Q: The target is a cupin domain-containing protein from Micromonosporaceae.

Target sequence: MARVWYGGQQSRAHHRATGEVIVTEVADLPIGVSVSVWTFAPGSQVTLGPSYDDQSFTVLSGSGWVDSEENGRQDLKPGAAAYVPIEDTPTFGSADGMTVVKVFGGMMMPR

Starting minibinder: SKDEIWNFIQRAVAAVVSKVFRVVMSALRRSKSKPEGDDEDEDEVAERIASALRALSRLLESHLTRVLRKMASS

Computed backbone of the complex, before any changes:
């Protein structure tokens, strides 16, 4: 099932989006791991709300960026992954569009 | 058993990757063709997506193995 966020609208997870970002749920495994595909339309962005578990975002196609207070803006291209620790609220965006896979839950990074 | 856990991981990874692939390809098909000029070949785009999916598969396998080992050793 897909959920769509549009600009100015806040999600149930406190995400804030500008433009069209389509989230398609792919898997919700009973071991506390979930996978979703995020499709960013050109010019879209989303600021993540704080999360209670670690997340990773891996770019499959297109290009974009991730912006955080600690690391500033970092460009993303296919194969790149951004790790989002608990409570971080970075912004992801794409000028030309991108498709990203989010993996939520578990321990994504060794200690 | 270790064989049962391994088979579960392989099946879960394959299922997730297959679903991811279908979602991505559906999104790309909805996109219009690029403007004039020599854009990337569809085969080259598909190969880059396949390469990224292989990396995703290794990441998922490693992650699921770690999580299930923790549960099995508790």
């Amino acid at each position: 099932m897909a959920r769509v966020w549009y600009g100015g609208q806040q999600s149930r997870a406190h995400h804030r989006a500008t433009g069209e970002v389509i989230v398609t749920e792919v898997a919700d495994l009973p071991i506390g791991v979930s996978v979703s595909v995020w499709t960013f339309a050109p010019g879209s962005q989303v600021t993540l709300g704080p999360s209670y578990d670690d997340q990773s975002f891996t770019v499959l196609s297109g290009s974009g960026w991730v912006d955080s207070e600690e690391n500033g803006r970092q460009d993303l291209k296919p194969g790149a992954a951004a790790y989002v620790p608990i409570e971080d609220t970075p912004t992801f965006g794409s000028a030309d569009g991108m498709t990203v896979v989010k993996v939520f839950g578990g321990m994504m990074m060794p200690r | 058993s270790k064989d049962e856990i391994w088979n579960f991981i392989q099946r879960a990874v394959a299922a997730v990757v297959s679903k991811v692939f279908r979602v991505v390809m559906s999104a790309l098909r909805r996109s219009k063709s690029k403007p004039e000029g020599d854009d990337e070949d569809e085969d080259e785009v598909a190969e880059r997506i396949a390469s990224a999916l292989r990396a995703l598969s290794r990441l998922l396998e490693s992650h699921l193995t770690r999580v299930l080992r923790k549960m099995a050793s508790s």

Every structure here is computed, and the binding outcomes are judged from those models rather than measured. What does V20M do in the first round?

A: It is predicted to diminish binding. Methionine puts a longer, more flexible side chain in the binder's first helix. Neither version settles into a reliable position on the target, so contacts cannot explain the drop. The starting sequence remains the working design.

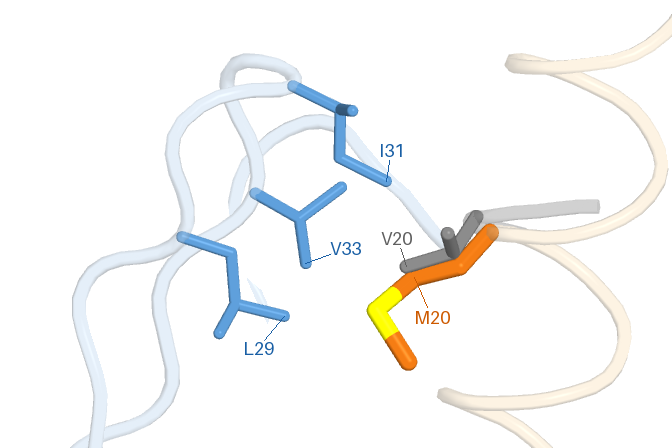
V20M with the old binder overlaid on the new pose, showing the old side chain in gray, the new one in orange and target residues L29, I31 and V33 in blue. Each close-up shows one of several predicted models, with close polar atoms joined by dashes; the description keeps to bonds found in a majority of the models.

Q: How does V23N+R66M fare?

A: The pair is predicted to diminish binding. The first helix trades a hydrophobic valine for a polar amide, while the second loses a positive charge. The binder's placement is uncertain before and after, and the effects of these replacements cannot be separated.

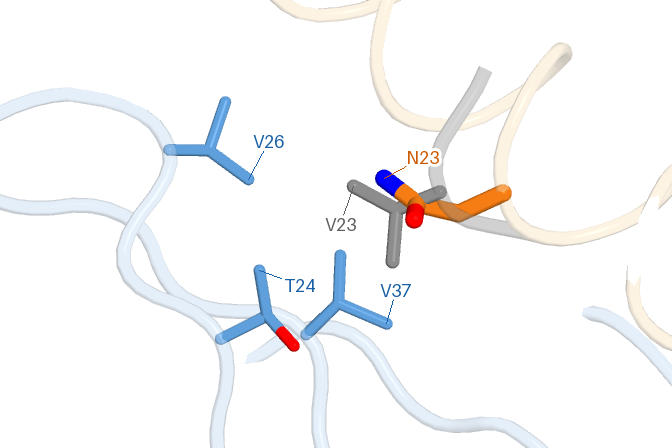
V23N, shown with target residues T24, V26 and V37.

Q: What about H63I?

A: Predicted binding diminishes. Isoleucine replaces a polar ring in the second helix with a branched hydrocarbon that cannot form side-chain hydrogen bonds. No dependable interface shows whether that is the cause.

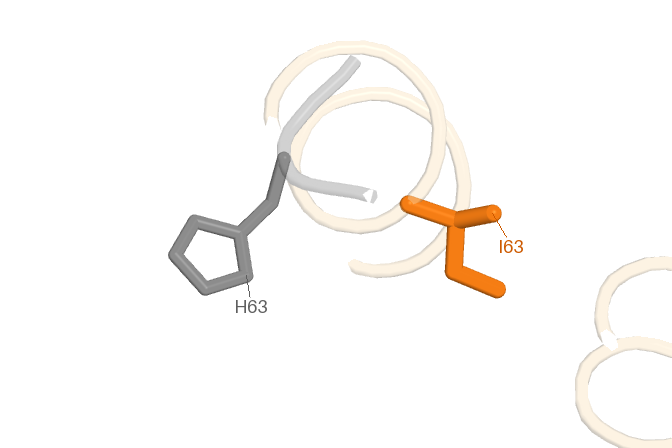
H63I with the old binder overlaid on the new pose and no target residue near enough to draw.

Q: What happens with V16E?

A: This replacement is expected to diminish binding. It adds a negative charge to a hydrophobic stretch of the first helix. Burying a charge is generally costly, but the models are too uncertain to say whether that happens here.

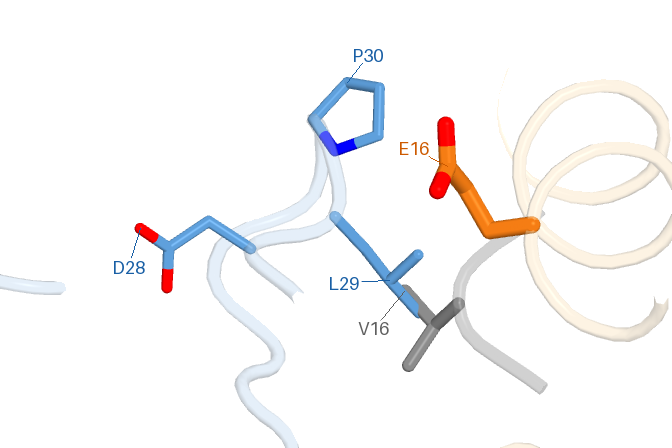
V16E alongside target residues D28, L29 and P30.

Q: And H63G+V67L?

A: Together they diminish predicted binding. Glycine removes a side chain and tends to loosen a helix, while leucine adds bulk one turn farther along the second helix. With no trustworthy arrangement of the complex, neither can be singled out.

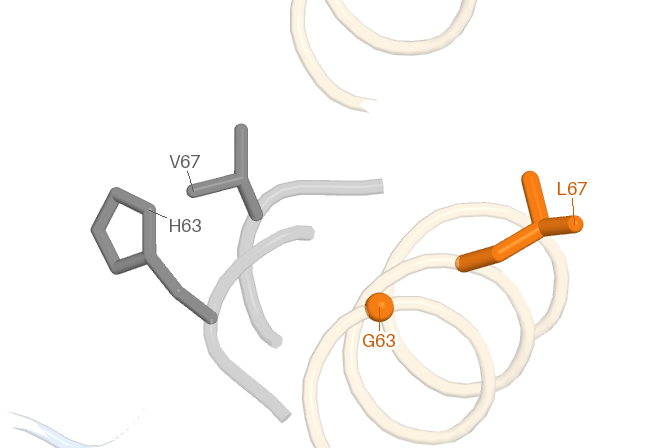
H63G+V67L with the old binder overlaid on the new pose and no target residue within drawing range.

Q: What is the effect of A52V?

A: Predicted binding is essentially unchanged. Valine adds a little hydrophobic bulk to the second helix, but the binder still lacks a well-defined position on the target. The working design keeps alanine.

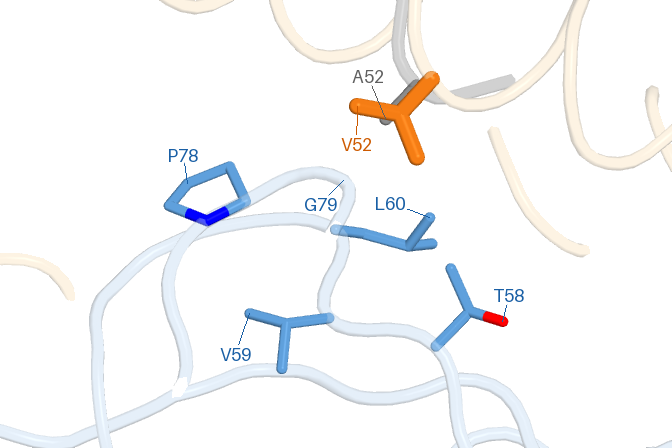
A52V with target residues T58, V59, L60, P78 and G79.

Q: What does K19L do?

A: It is predicted to diminish binding. Leucine keeps a hydrocarbon side chain in the first helix but gives up lysine's charged, hydrogen-bonding tip. No partner for either residue can be named with confidence.

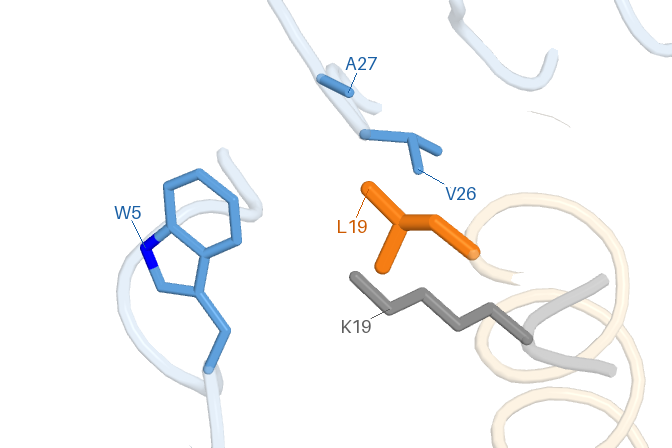
K19L beside target residues W5, V26 and A27.

Q: How about V16Y?

A: The models predict diminished binding. A large aromatic residue at binder position 16 thus joins glutamate in faring worse than valine. A preference for a compact hydrophobic group would fit both results, although the uncertain poses cannot confirm it.

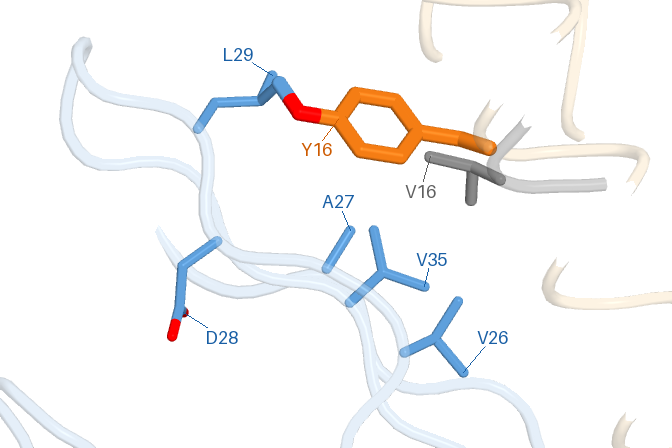
V16Y with target residues V26, A27, D28, L29 and V35.

Q: What follows from L53R?

A: Binding is expected to diminish. A long, positively charged side chain replaces a hydrophobic one in the second helix. That could disturb packing within the binder or against the target, but no reliable contacts distinguish these possibilities.

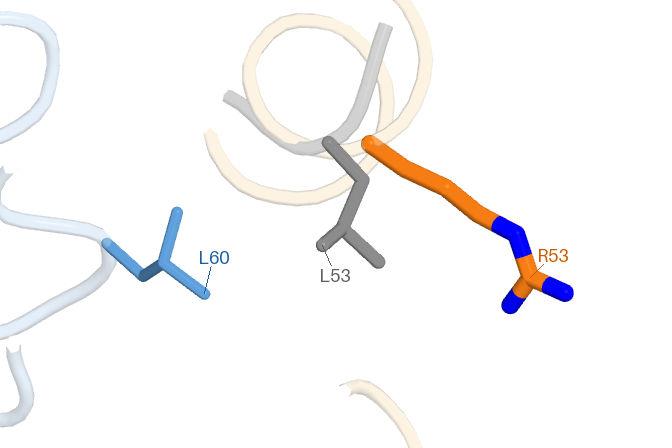
L53R, shown with the target's L60.

Q: What about L64G?

A: This replacement diminishes predicted binding. It removes a hydrophobic side chain and makes the second helix more flexible. Either change might matter, since the way the binder meets the target remains unresolved.

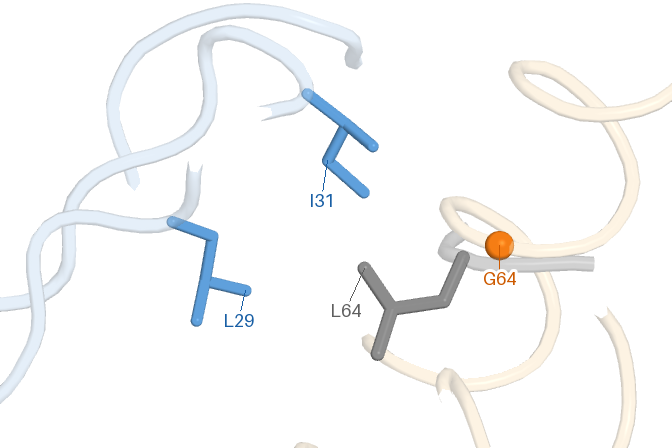
L64G next to target residues L29 and I31.

Q: How does A52W turn out?

A: It is predicted to diminish binding, whereas valine at the same binder position makes little difference. The site may tolerate modest growth but not tryptophan's large ring system. That is an inference from size, as no convincing complex emerges.

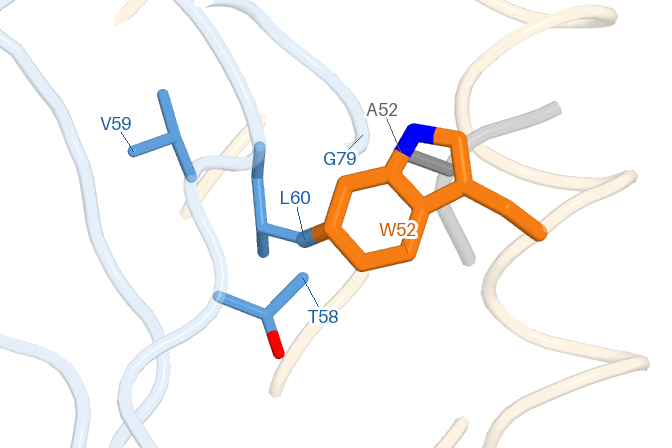
A52W with target residues T58, V59, L60 and G79.

Q: What happens with K19M+L56S?

A: The computed effect is diminished binding. The first helix loses a charge, and the second exchanges leucine for small, polar serine. Neither version docks convincingly, and the loss cannot be assigned to one replacement.

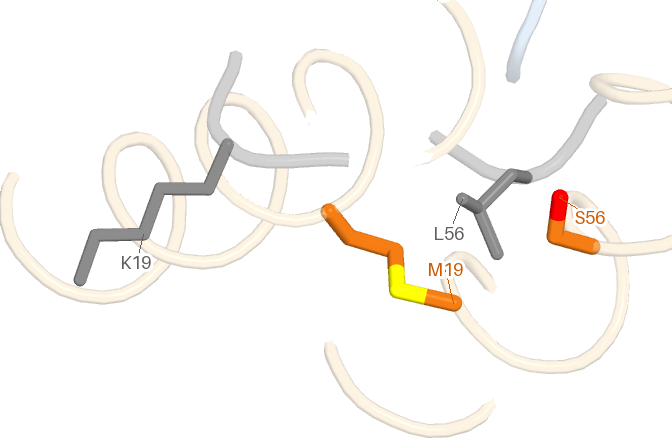
K19M+L56S with the old binder overlaid on the new pose and no target residue close enough to show.

Q: And K19V?

A: Predicted binding diminishes with valine, as it does with leucine. Both remove the long reach and amino group of the binder's lysine, which suggests that these features are useful. The placement is still too doubtful to reveal how.

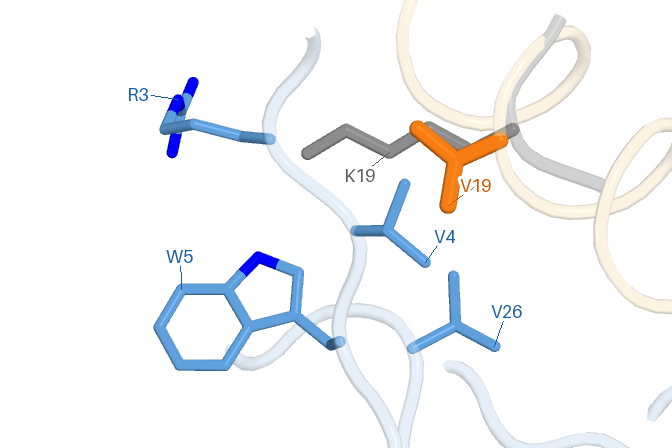
K19V beside target residues R3, V4, W5 and V26.

Q: What does L60Y do in the binder?

A: It is expected to diminish binding. Tyrosine brings a rigid ring and a hydroxyl to the second helix, demanding more room and ideally a polar partner. Without a credible interface, the cause stays open.

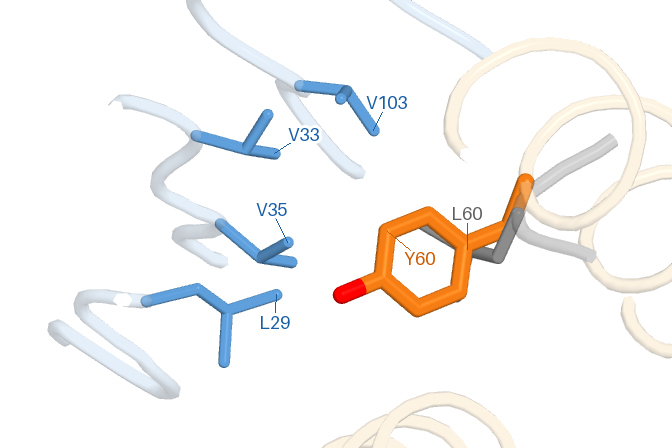
The binder's L60Y with target residues L29, V33, V35 and V103.

Q: How about R66Q?

A: It leaves predicted binding about the same. Glutamine keeps this second-helix position polar while removing its charge, so the charge seems unimportant in this background. The pose stays uncertain, and the replacement is not kept.

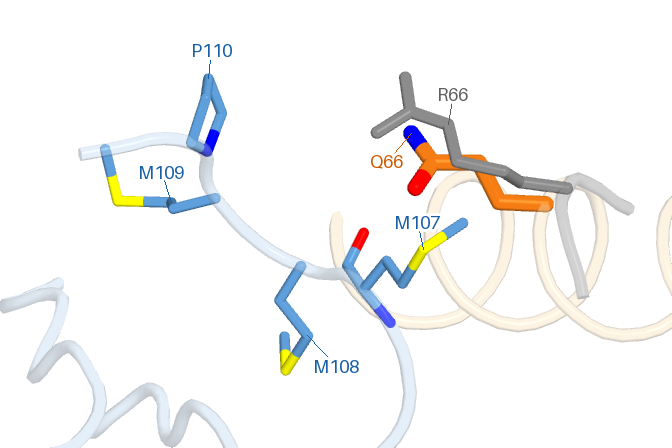
R66Q alongside target residues M107, M108, M109 and P110.

Q: What comes of V16D+L68F?

A: The combination is predicted to diminish binding. Aspartate adds a charge to the first helix and is a poor helix former, while phenylalanine enlarges a side chain near the end of the second. The result agrees with the other replacements of binder V16, but it does not isolate aspartate, and no firm contacts explain it.

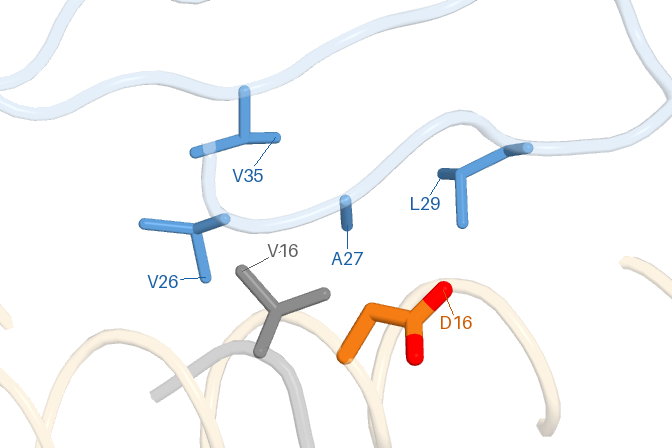
V16D with target residues V26, A27, L29 and V35.

Q: What is the effect of L56F?

A: It is predicted to boost binding greatly. With leucine at this second-helix position, the binder has no dependable placement. With phenylalanine, a defined interface appears, and the ring rests against the target's T58, V101 and V103.

Those residues lie in beta strands, where the valines and the methyl group of threonine offer a largely nonpolar surface. A broad, flat ring plausibly covers that patch more fully than leucine and anchors the helix. Serine would cover still less, consistent with the earlier K19M+L56S result, although that round does not isolate it. L56F enters the working design.

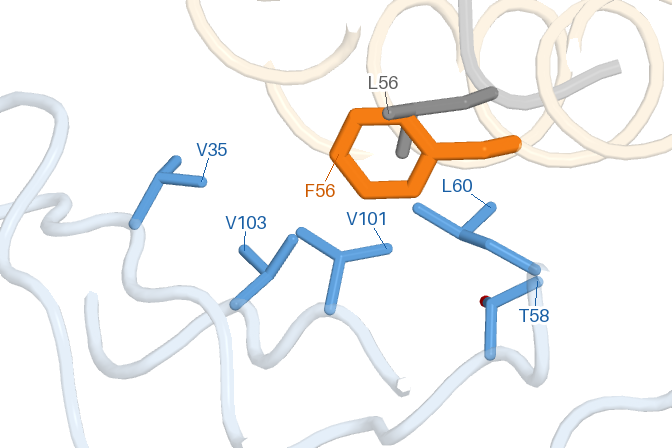
L56F with target residues V35, T58, L60, V101 and V103.

Q: What does I49V+L68V do to that design?

A: The pair is predicted to boost binding further. Both replacements shorten hydrophobic side chains in the second helix. Binder I49 only grazes the target's L60 and S61, and V49 does the same. Binder L68 sits against the target's loop residue I31, whereas V68 merely brushes it.

These contacts do not explain the gain, since one is unchanged and the other becomes lighter. Smaller side chains might let the helices settle more comfortably, but that is speculation, and neither replacement can take the credit alone. Both join L56F in the working design.

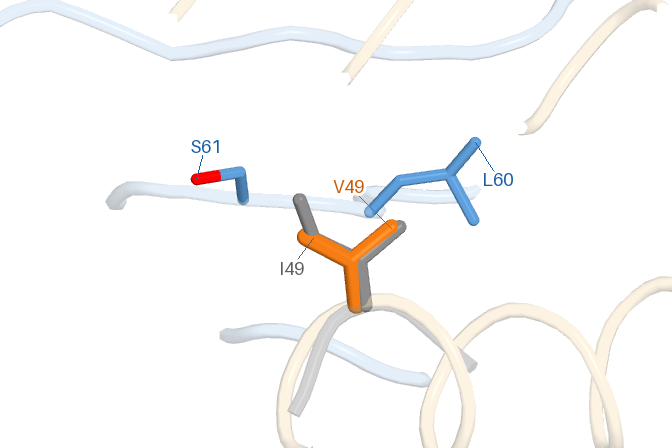
I49V beside target residues L60 and S61.

Q: How does V23I+A52I fare?

A: Predicted binding holds roughly steady. In the first helix, I23 meets the target's T24 and V37, just as V23 does. In the second, I52 keeps alanine's contacts with the target's L60 and P78 and also reaches G79.

The packing shifts elsewhere too. Binder V16 gains contact with target V26, binder V24 moves from target V37 to target L60, and binder F56 loses touch with target T58. The gains and losses may offset each other, so the added bulk seems to rearrange the interface without improving it. Neither replacement is carried forward.

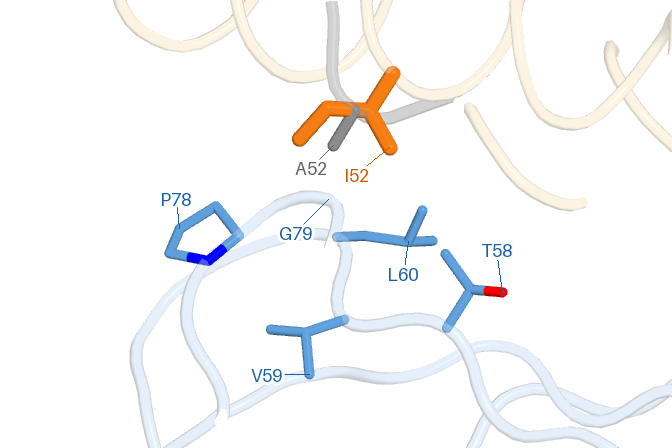
A52I with target residues T58, V59, L60, P78 and G79.

Q: Which design comes out best overall?

A: The one carrying I49V+L56F+L68V. It is predicted to bind far better than the starting minibinder, and its interface is modelled with confidence.

Final sequence: SKDEIWNFIQRAVAAVVSKVFRVVMSALRRSKSKPEGDDEDEDEVAERVASALRAFSRLLESHLTRVVRKMASS

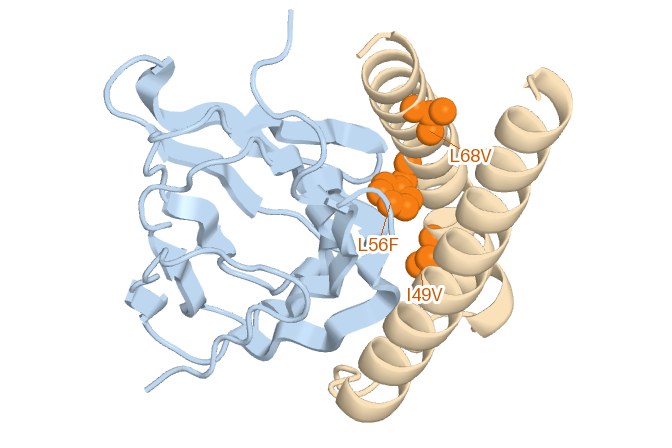
The whole final complex, with the target in pale blue, the binder in pale orange and the side chains that differ from the start as orange spheres.

Q: What does this target want from a binder?

A: The predictions favor two helices laying hydrophobic side chains across the target's strands and adjoining loops. The clearest preference is for phenylalanine at binder position 56, against target T58, V101 and V103. Around it on the second helix, binder A52 meets target L60 and P78, binder L53 meets target L60, and binder L60 meets target V103. Farther along, binder L64 covers target L29 and V33, while binder H63 rests on target M107. The target's loop residue I31 is met by binder F8, V67 and M71.

On the first helix, compact hydrophobic residues suit the strand surface. Binder V16 contacts target V35, and binder V20, V23 and V24 share target V37, with V20 also reaching target V26 and V101. Binder K19 supplies a polar contact, hydrogen-bonding to the backbone of target V26 while also lying against that residue. This may explain why leucine and valine are poor substitutes. At binder positions 49 and 68, which touch the target only lightly, valines are favored as a pair.

The predictions argue against charge at binder positions 16 and 53, glycine at 64 and purely hydrophobic residues at 19 or 63. They also disfavor methionine at 20 and large rings at 16, 52 and 60. These cautions come from rounds without a reliable pose, so their structural explanations remain inferences. Overall, the models favor an aromatic anchor at position 56, surrounded by small and medium hydrophobic side chains, with lysine kept at 19.